Client: What is the target?

Consultant: ClpQ, a subunit of an ATP-dependent protease. The structures here come from modelling, and every binding effect is a prediction made from them, never a measurement.

Client: The target sequence is MSSFHATTIFAVQHKGRSAMSGDGQVTFGQAVVMKHTARKVRKLFNGKVLAGFAGSVADAFTLFEKFEAKLEEYNGNLKRAAVELAKEWRSDKVLRKLEAMLIVMNQDTLLLVSGTGEVIEPDDGILAIGSGGNYALAAGRALKKHAGESMSASEIARAALETAGEICVYTNDQIILEELE

My starting nanobody, numbered consecutively along its chain, is DVQLVESGGGLVQPGGSLRLSCAYSGSTSGLAEMDWYRQAPGKERELVAGISTPRRTGADSTNYADSVKGRFTISRDSAKNTVYLQMNSLKPEDTAVYYCNALFIRGGRYYEYWGQGTQVTVSS

Folding the sequences together gives this model.
């Protein structure tokens, strides 16, 4: 099956701050790079929520739109918006076929939302998804554990993406970085 | 499993007050959020107020629908496993069945539970 995919998204909560990073690279199939300017990390709900996606680009725009509608419906309640999106995602015949994952966060909560209907909260305040996700996750965990006293959430998020870009052929060096105020 | 039981509904005159209670029992570890919803006849169920347990240190976070802001107050007594909705300055348009809802986290996954509802009627 061929589709456009986002390559890497990383999110971290650290020292009371919330940051998310991603790259701008889009791939088609296994090795074809389709450079794309679409942002894979967005600020939503008047800048109070960060959202990042990994999966088909077309599917991601639909998911961002639906998630923002849930945030508006539920007055910015992240947990409720995520649960309601997951329910709709699982039950919709078209949406549940999507091979996408969504990371969402505010200052308090970091969640993974998928088409299985699950909403997942990490124990350690770190999530990563996409082709370079495991590389970003490993780097972020090491940095938070061993250098966290000297690094900000944004610094960890950037470094984790830079590390993933050095390893993953599907991850470029054009990093998108967002942090919540 | 978790069970939610609402109480405190009834008939009240416009301008009056009621306090709803939602007691939760069973496997009560992992509480992430408690919410009050309401459903008036012929309308969709709508969120009224919510209280979220912080993942990091800090106070509970509350939120309210615009239609009740300033009149309703949600609070939690964790020692009693109970969430309250204090409803002041009640209006006929507040007439509805009020439902308690809880989100619990277990193994990193969120689960949702509903109470059976309690009727609130605001009428002269």
């Amino acid at each position: 099956m061929s589709s456009f995919h986002a390559t890497t998204i990383f999110a971290v909560q650290h020292k009371g701050r919330s940051a998310m990073s991603g790259d701008g690279q889009v791939t088609f199939g296994q090795a074809v790079v389709m450079k794309h300017t679409a942002r894979k990390v967005r600020k939503l709900f008047n800048g109070k929520v960060l959202a990042g996606f990994a999966g088909s680009v077309a599917d991601a725009f639909t998911l961002f739109e639906k998630f923002e509608a849930k945030l508006e419906e539920y007055n910015g309640n992240l947990k409720r918006a995520a649960v309601e999106l997951a329910k709709e995602w699982r039950s919709d015949k078209v949406l549940r076929k999507l091979e996408a994952m969504l990371i969402v966060m505010n200052q308090d909560t970091l969640l993974l939302v998928s088409g299985t209907g699950e909403v997942i909260e990490p124990d350690d305040g770190i999530l990563a998804i996409g082709s370079g996700g495991n590389y970003a996750l490993a780097a972020g965990r090491a940095l938070k554990k061993h250098a966290g006293e000297s690094m900000s959430a944004s610094e960890i998020a950037r470094a984790a993406l830079e590390t993933a870009g050095e390893i993953c052929v599907y991850t470029n060096d054009q990093i998108i970085l967002e942090e919540l105020e | 499993d978790v069970q939610l039981v609402e109480s405190g509904g009834g008939l009240v005159q416009p301008g009056g007050s009621l306090r709803l209670s939602c007691a939760y029992s069973g496997s009560t570890s992992g509480l992430a959020e408690m919410d009050w919803y309401r459903q008036a006849p012929g309308k969709e169920r709508e969120l009224v107020a919510g209280i979220s347990t912080p993942r990091r240190t800090g106070a509970d976070s509350t939120n309210y629908a615009d239609s009740v802001k300033g009149r309703f107050t949600i609070s939690r007594d964790s020692a009693k496993n109970t969430v309250y909705l204090q409803m002041n300055s009640l209006k006929p348009e507040d007439t509805a069945v009020y439902y308690c809802n809880a989100l619990f986290i277990r193994g990193g996954r969120y689960y949702e539970y509903w109470g059976q509802g309690t009727q609130v009627t605001v009428s002269s």

Where does it sit?

Consultant: On a target surface combining helical K79, R80, V83 and K87, a strand carrying E118 and V119, and acidic loop residues D108, E121 and D123.

Client: What's the binding outcome of P54N in the first round?

Consultant: A predicted improvement. This CDR2 proline only grazes the target's D108, whereas asparagine rests against it and forms a hydrogen bond. An amide donor plausibly suits that carboxylate, though the binder's R55 also shifts, trading a hydrogen bond to target D108 for a salt bridge to D123. N54 enters the parent sequence, our best design so far.

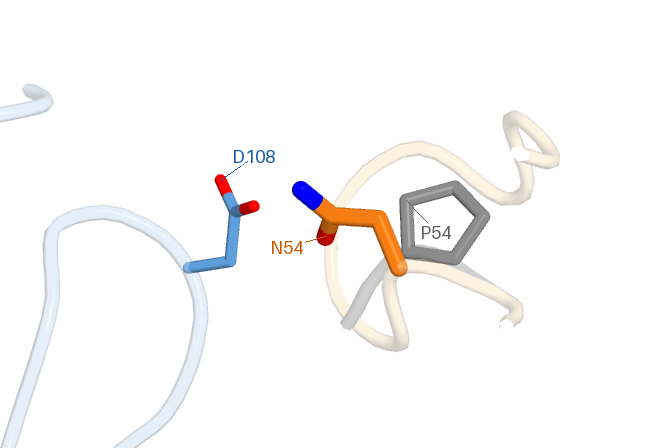
P54N beside target D108, with the old side chain gray, the new one orange and target residues blue. These views use one predicted model apiece and draw its polar contacts as dashes; the description keeps to bonds found in a majority of the models.

Client: Could Y110S weaken the interaction?

Consultant: Unlikely; predicted binding stays similar. The CDR3 tyrosine lies against target K79, L111 and V119, hydrogen bonding to E121 and the V119 backbone. Serine touches only V83. New CDR2 contacts may compensate, but the tolerance is hard to explain. We keep Y110.

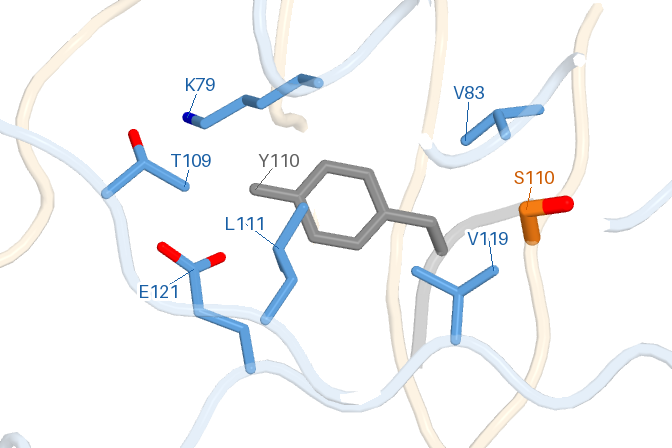
Y110S with target K79, V83, L111, V119 and E121.

Client: Does S52N bind more tightly or more loosely than the parent sequence?

Consultant: Neither, by prediction. Both serine and asparagine at this CDR2 position hydrogen bond to target K79, so either small polar group seems adequate. S52 stays.

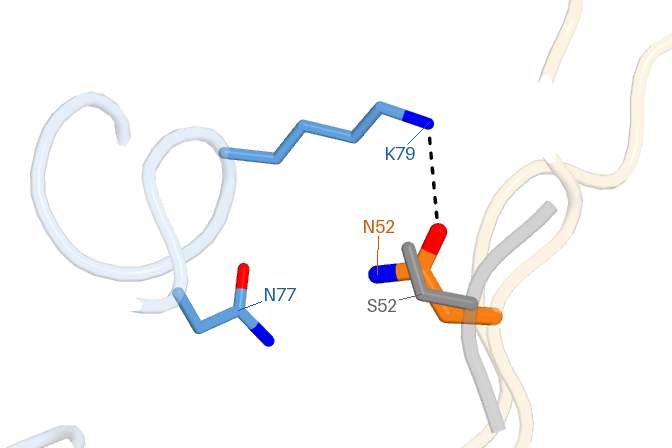
S52N near target N77 and K79.

Client: What does N54T do to binding?

Consultant: No meaningful shift is predicted. Threonine still sits against target D108 but lacks the hydrogen bond, so that bond alone probably doesn't explain asparagine's advantage over proline. We retain N54.

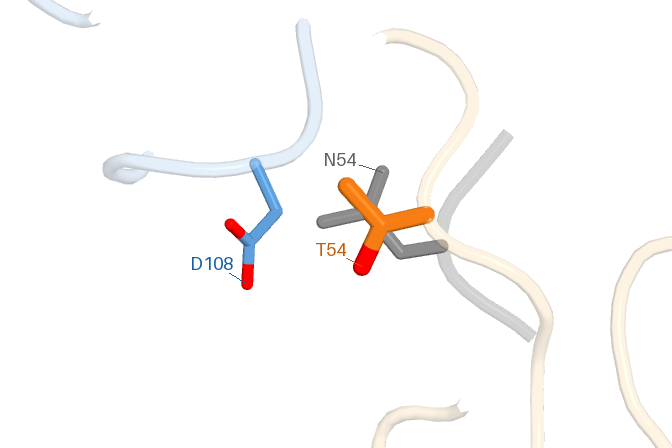
N54T beside target D108.

Client: Could T53V loosen the complex?

Consultant: Unlikely; the prediction is stronger binding. Both CDR2 residues hydrogen bond to target K79 through their backbone, so the hydroxyl appears dispensable. Elsewhere, the binder's Y37 and Y110 gain packing against target R80 and E121 respectively, suggesting an indirect benefit. V53 joins the parent sequence.

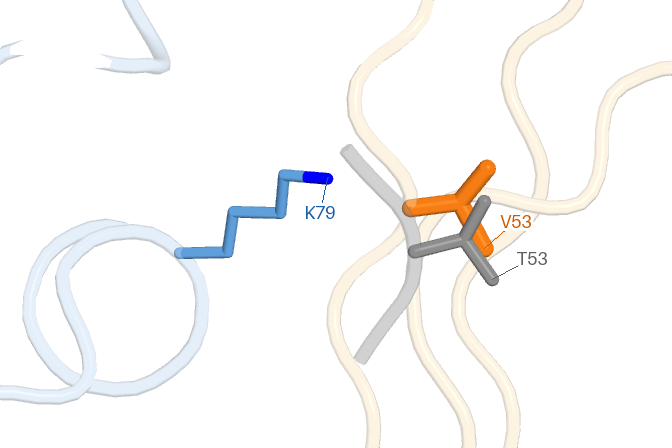
T53V beside target K79.

Client: Is the R56N variant tighter or looser?

Consultant: It is expected to bind about as well. The CDR2 arginine leans on target Q13 and hydrogen bonds to it, while asparagine just brushes D123. The Q13 contact apparently contributes little. R56 remains.

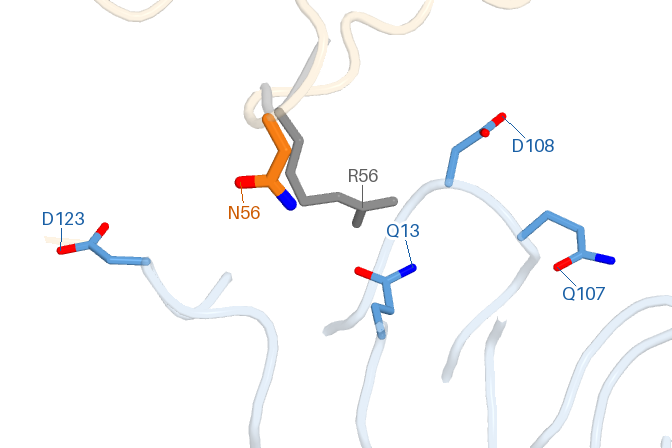
R56N with target Q13, Q107, D108 and D123.

Client: What's the outcome of Y110R?

Consultant: A large predicted reduction. Arginine gives up tyrosine's contacts for target V83 and the G117 backbone, and brings its positive charge near target R90. The binder's R109 also loses its salt bridge to target E118. Since serine is tolerated, the long cationic side chain is a likelier culprit than the missing ring. We keep tyrosine.

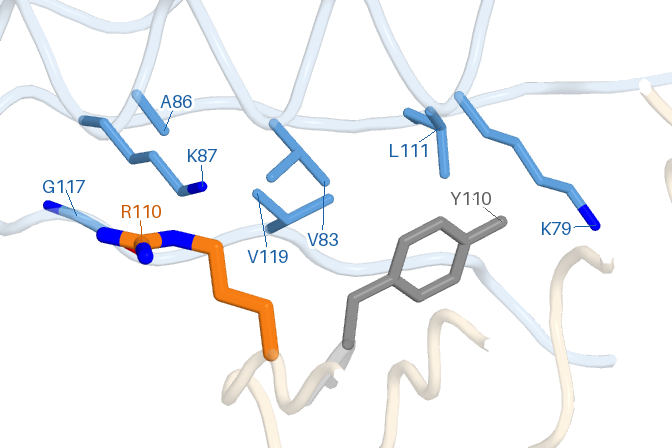
Y110R with target K79, V83, L111, G117 and V119.

Client: Could R55A weaken the interaction?

Consultant: Yes, the models suggest it does. This CDR2 arginine forms a salt bridge to target D123, lies along E121 and hydrogen bonds to its backbone. Alanine hardly reaches E121, and the binder's Y110 loses its backbone bond to target V119. The acidic loop seems to favor a long, positive partner here, so R55 stays.

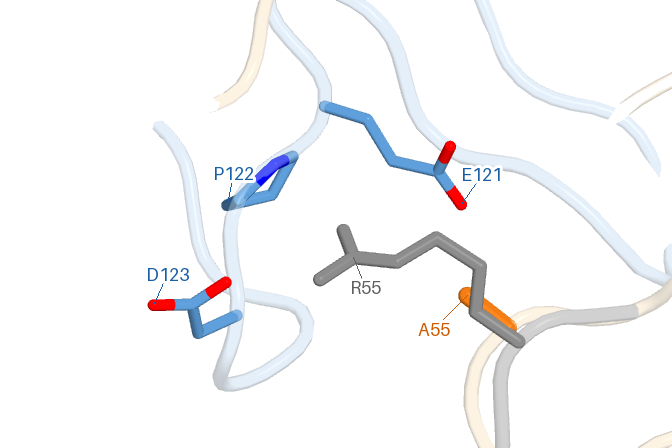
R55A near target E121, P122 and D123.

Client: Does A32E bind more tightly or more loosely?

Consultant: Much more loosely, by prediction. In CDR1, alanine's backbone hydrogen bonds to target K79. Glutamate replaces that with packing and a salt bridge, but the binder's R55 loses its bridge to target D123, and Y110 loses hold of target E121. The larger side chain may disturb the fit more than its charge helps. Alanine remains.

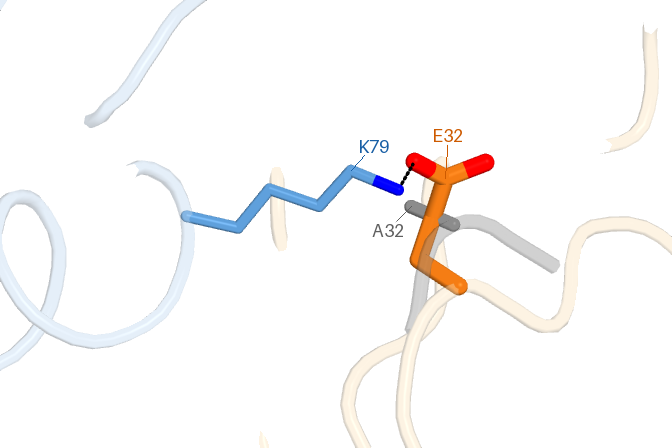
A32E beside target K79.

Client: What follows from the L103N replacement?

Consultant: A large predicted loss. The CDR3 leucine nestles against target K79 and V83; with asparagine, modelling finds no reliable binding arrangement. Valine and lysine's hydrocarbon stem offer a greasy surface that probably suits an amide poorly. We keep L103.

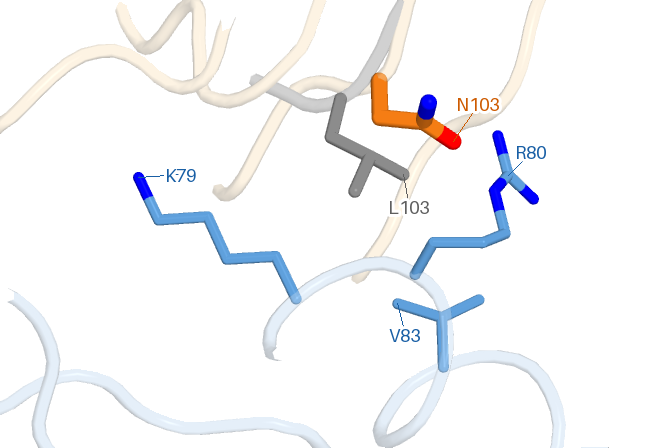
L103N with target K79, R80 and V83.

Client: Could I105R weaken binding?

Consultant: Unlikely; it is predicted to strengthen it. The CDR3 isoleucine scarcely meets target E121. Arginine lies against it, hydrogen bonds to its backbone and forms salt bridges with E121 and D123. The binder's R55 moves its salt bridge to target E121 and gains hydrogen bonds to the P122 and D123 backbones. Charge pairing plausibly contributes, and R105 enters the parent sequence.

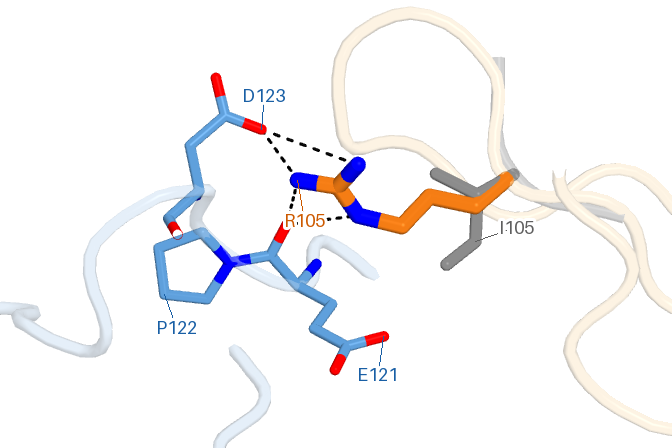
I105R near target E121, P122 and D123.

Client: Is E112Y tighter or looser than the parent sequence?

Consultant: Far looser in the prediction. The CDR3 glutamate forms salt bridges with target R80 and K87, despite the like-charged E84 nearby. Tyrosine yields no trustworthy placement of the binder. Losing the negative charge, adding bulk, or both could be responsible. E112 stays.

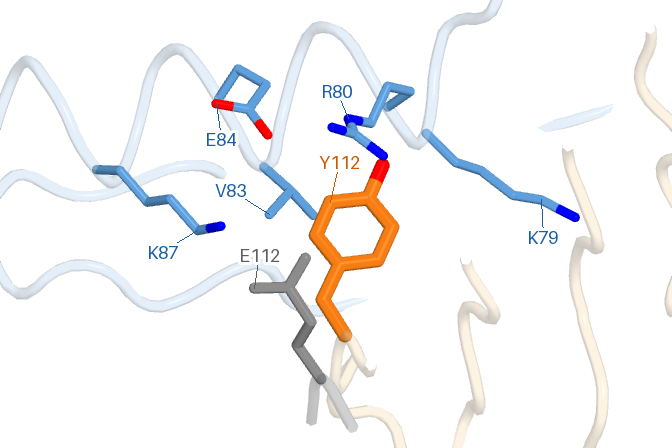
E112Y with target R80, E84 and K87.

Client: What's the binding outcome of R105H?

Consultant: A large computed reduction. Histidine still touches target E121 but makes neither of arginine's salt bridges nor its hydrogen bond. The binder's R55 also loses its bond to the target's D123 backbone, though it regains a salt bridge there. A shorter, mostly neutral ring may fit this spot poorly. We retain R105.

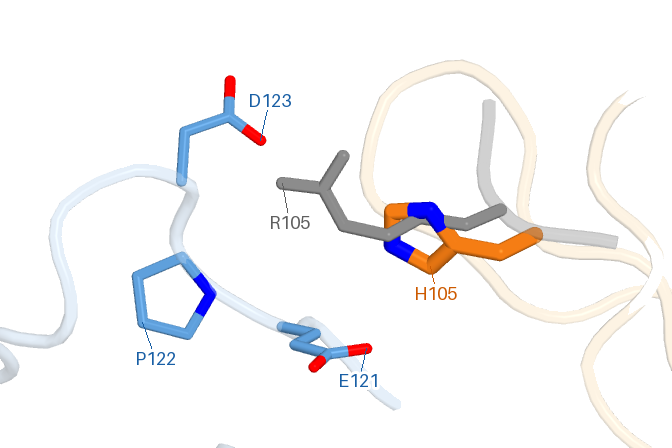
R105H near target E121, P122 and D123.

Client: Could R109P weaken the interaction?

Consultant: Unlikely; it is expected to stay similar. The CDR3 arginine's packing and salt bridge with target E118 give way to proline resting on I120. That nonpolar contact may compensate, or the bridge may be worth little. R109 remains.

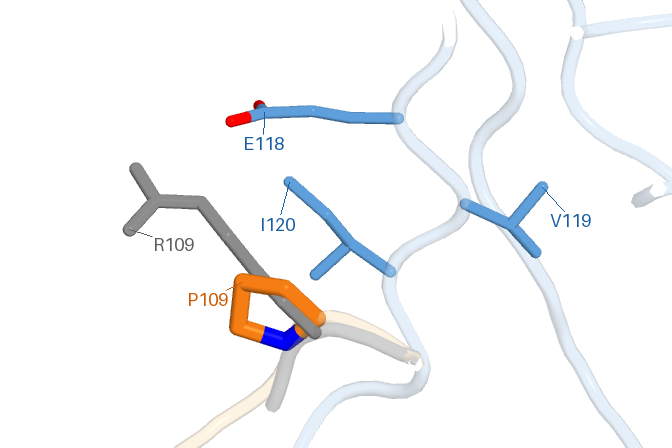
R109P with target E118, V119 and I120.

Client: Does L103E bind more tightly or more loosely?

Consultant: Much more loosely, the modelling indicates. Leucine's contacts with target K79 and V83 give way to no dependable arrangement, although K79 and R80 offer positive charges nearby. Together with asparagine, this suggests the position needs a hydrophobic side chain. Leucine stays.

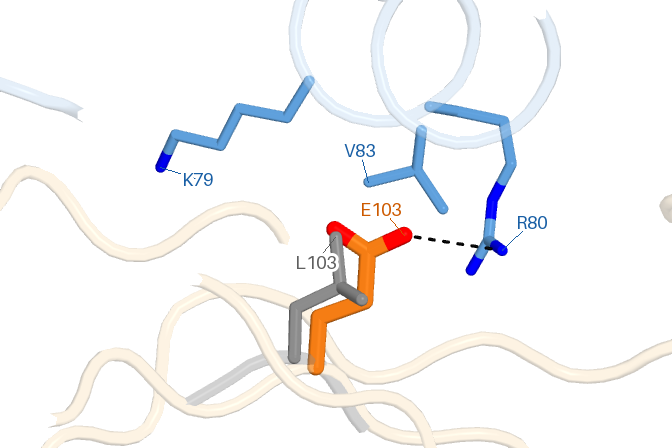
L103E with target K79, R80 and V83.

Client: What does R105P do?

Consultant: No meaningful shift is predicted. Proline makes no lasting target contact, giving up the salt bridges to E121 and D123. Those bridges therefore cannot be the whole story, and the contacts don't explain why proline matches arginine while histidine and isoleucine fall short. Loop shape could matter. We keep R105.

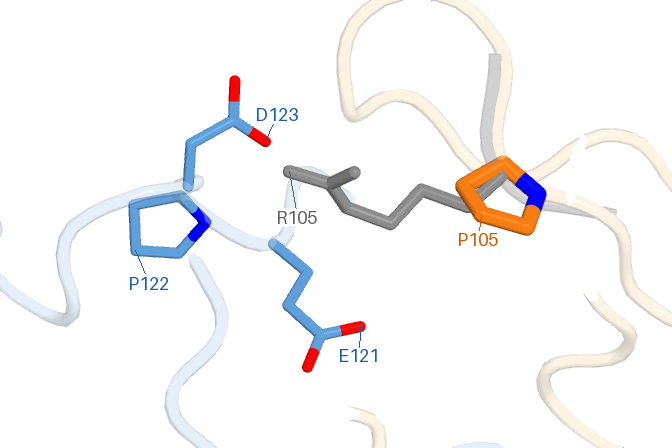
R105P near target E121, P122 and D123.

Client: Which design is best overall?

Consultant: The one carrying T53V, P54N and I105R, predicted to bind far better than the start, with a confidently modelled interface. Its sequence is DVQLVESGGGLVQPGGSLRLSCAYSGSTSGLAEMDWYRQAPGKERELVAGISVNRRTGADSTNYADSVKGRFTISRDSAKNTVYLQMNSLKPEDTAVYYCNALFRRGGRYYEYWGQGTQVTVSS

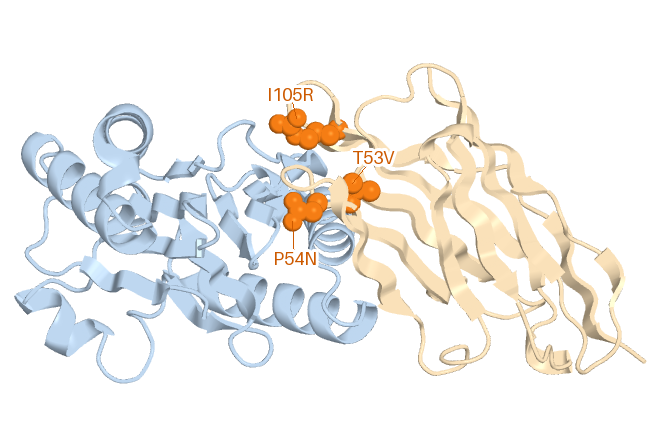
The final complex, with the target pale blue, the binder pale orange and side chains that differ from the start as orange spheres.

Client: What does this target want from a binder?

Consultant: At the target helix, the predictions favor hydrophobic L103 against K79 and V83, acidic E112 between R80 and K87, and small A32 offering its backbone to K79. The binder's D35, Y37 and N101 also engage target R80, but their importance is untested.

At the target's acidic loops, they favor arginine at binder position 55, arginine or proline at 105, and asparagine or threonine at 54, with valine preferred to threonine at 53. Binder positions 52, 56 and 109 each tolerate the replacement tried, and 110 accepts tyrosine or serine.

They disfavor polar or acidic residues at 103, tyrosine at 112, glutamate at 32, alanine at 55, histidine at 105 and arginine at 110. A new salt bridge, as A32E shows, can come with weaker predicted binding when contacts elsewhere give way.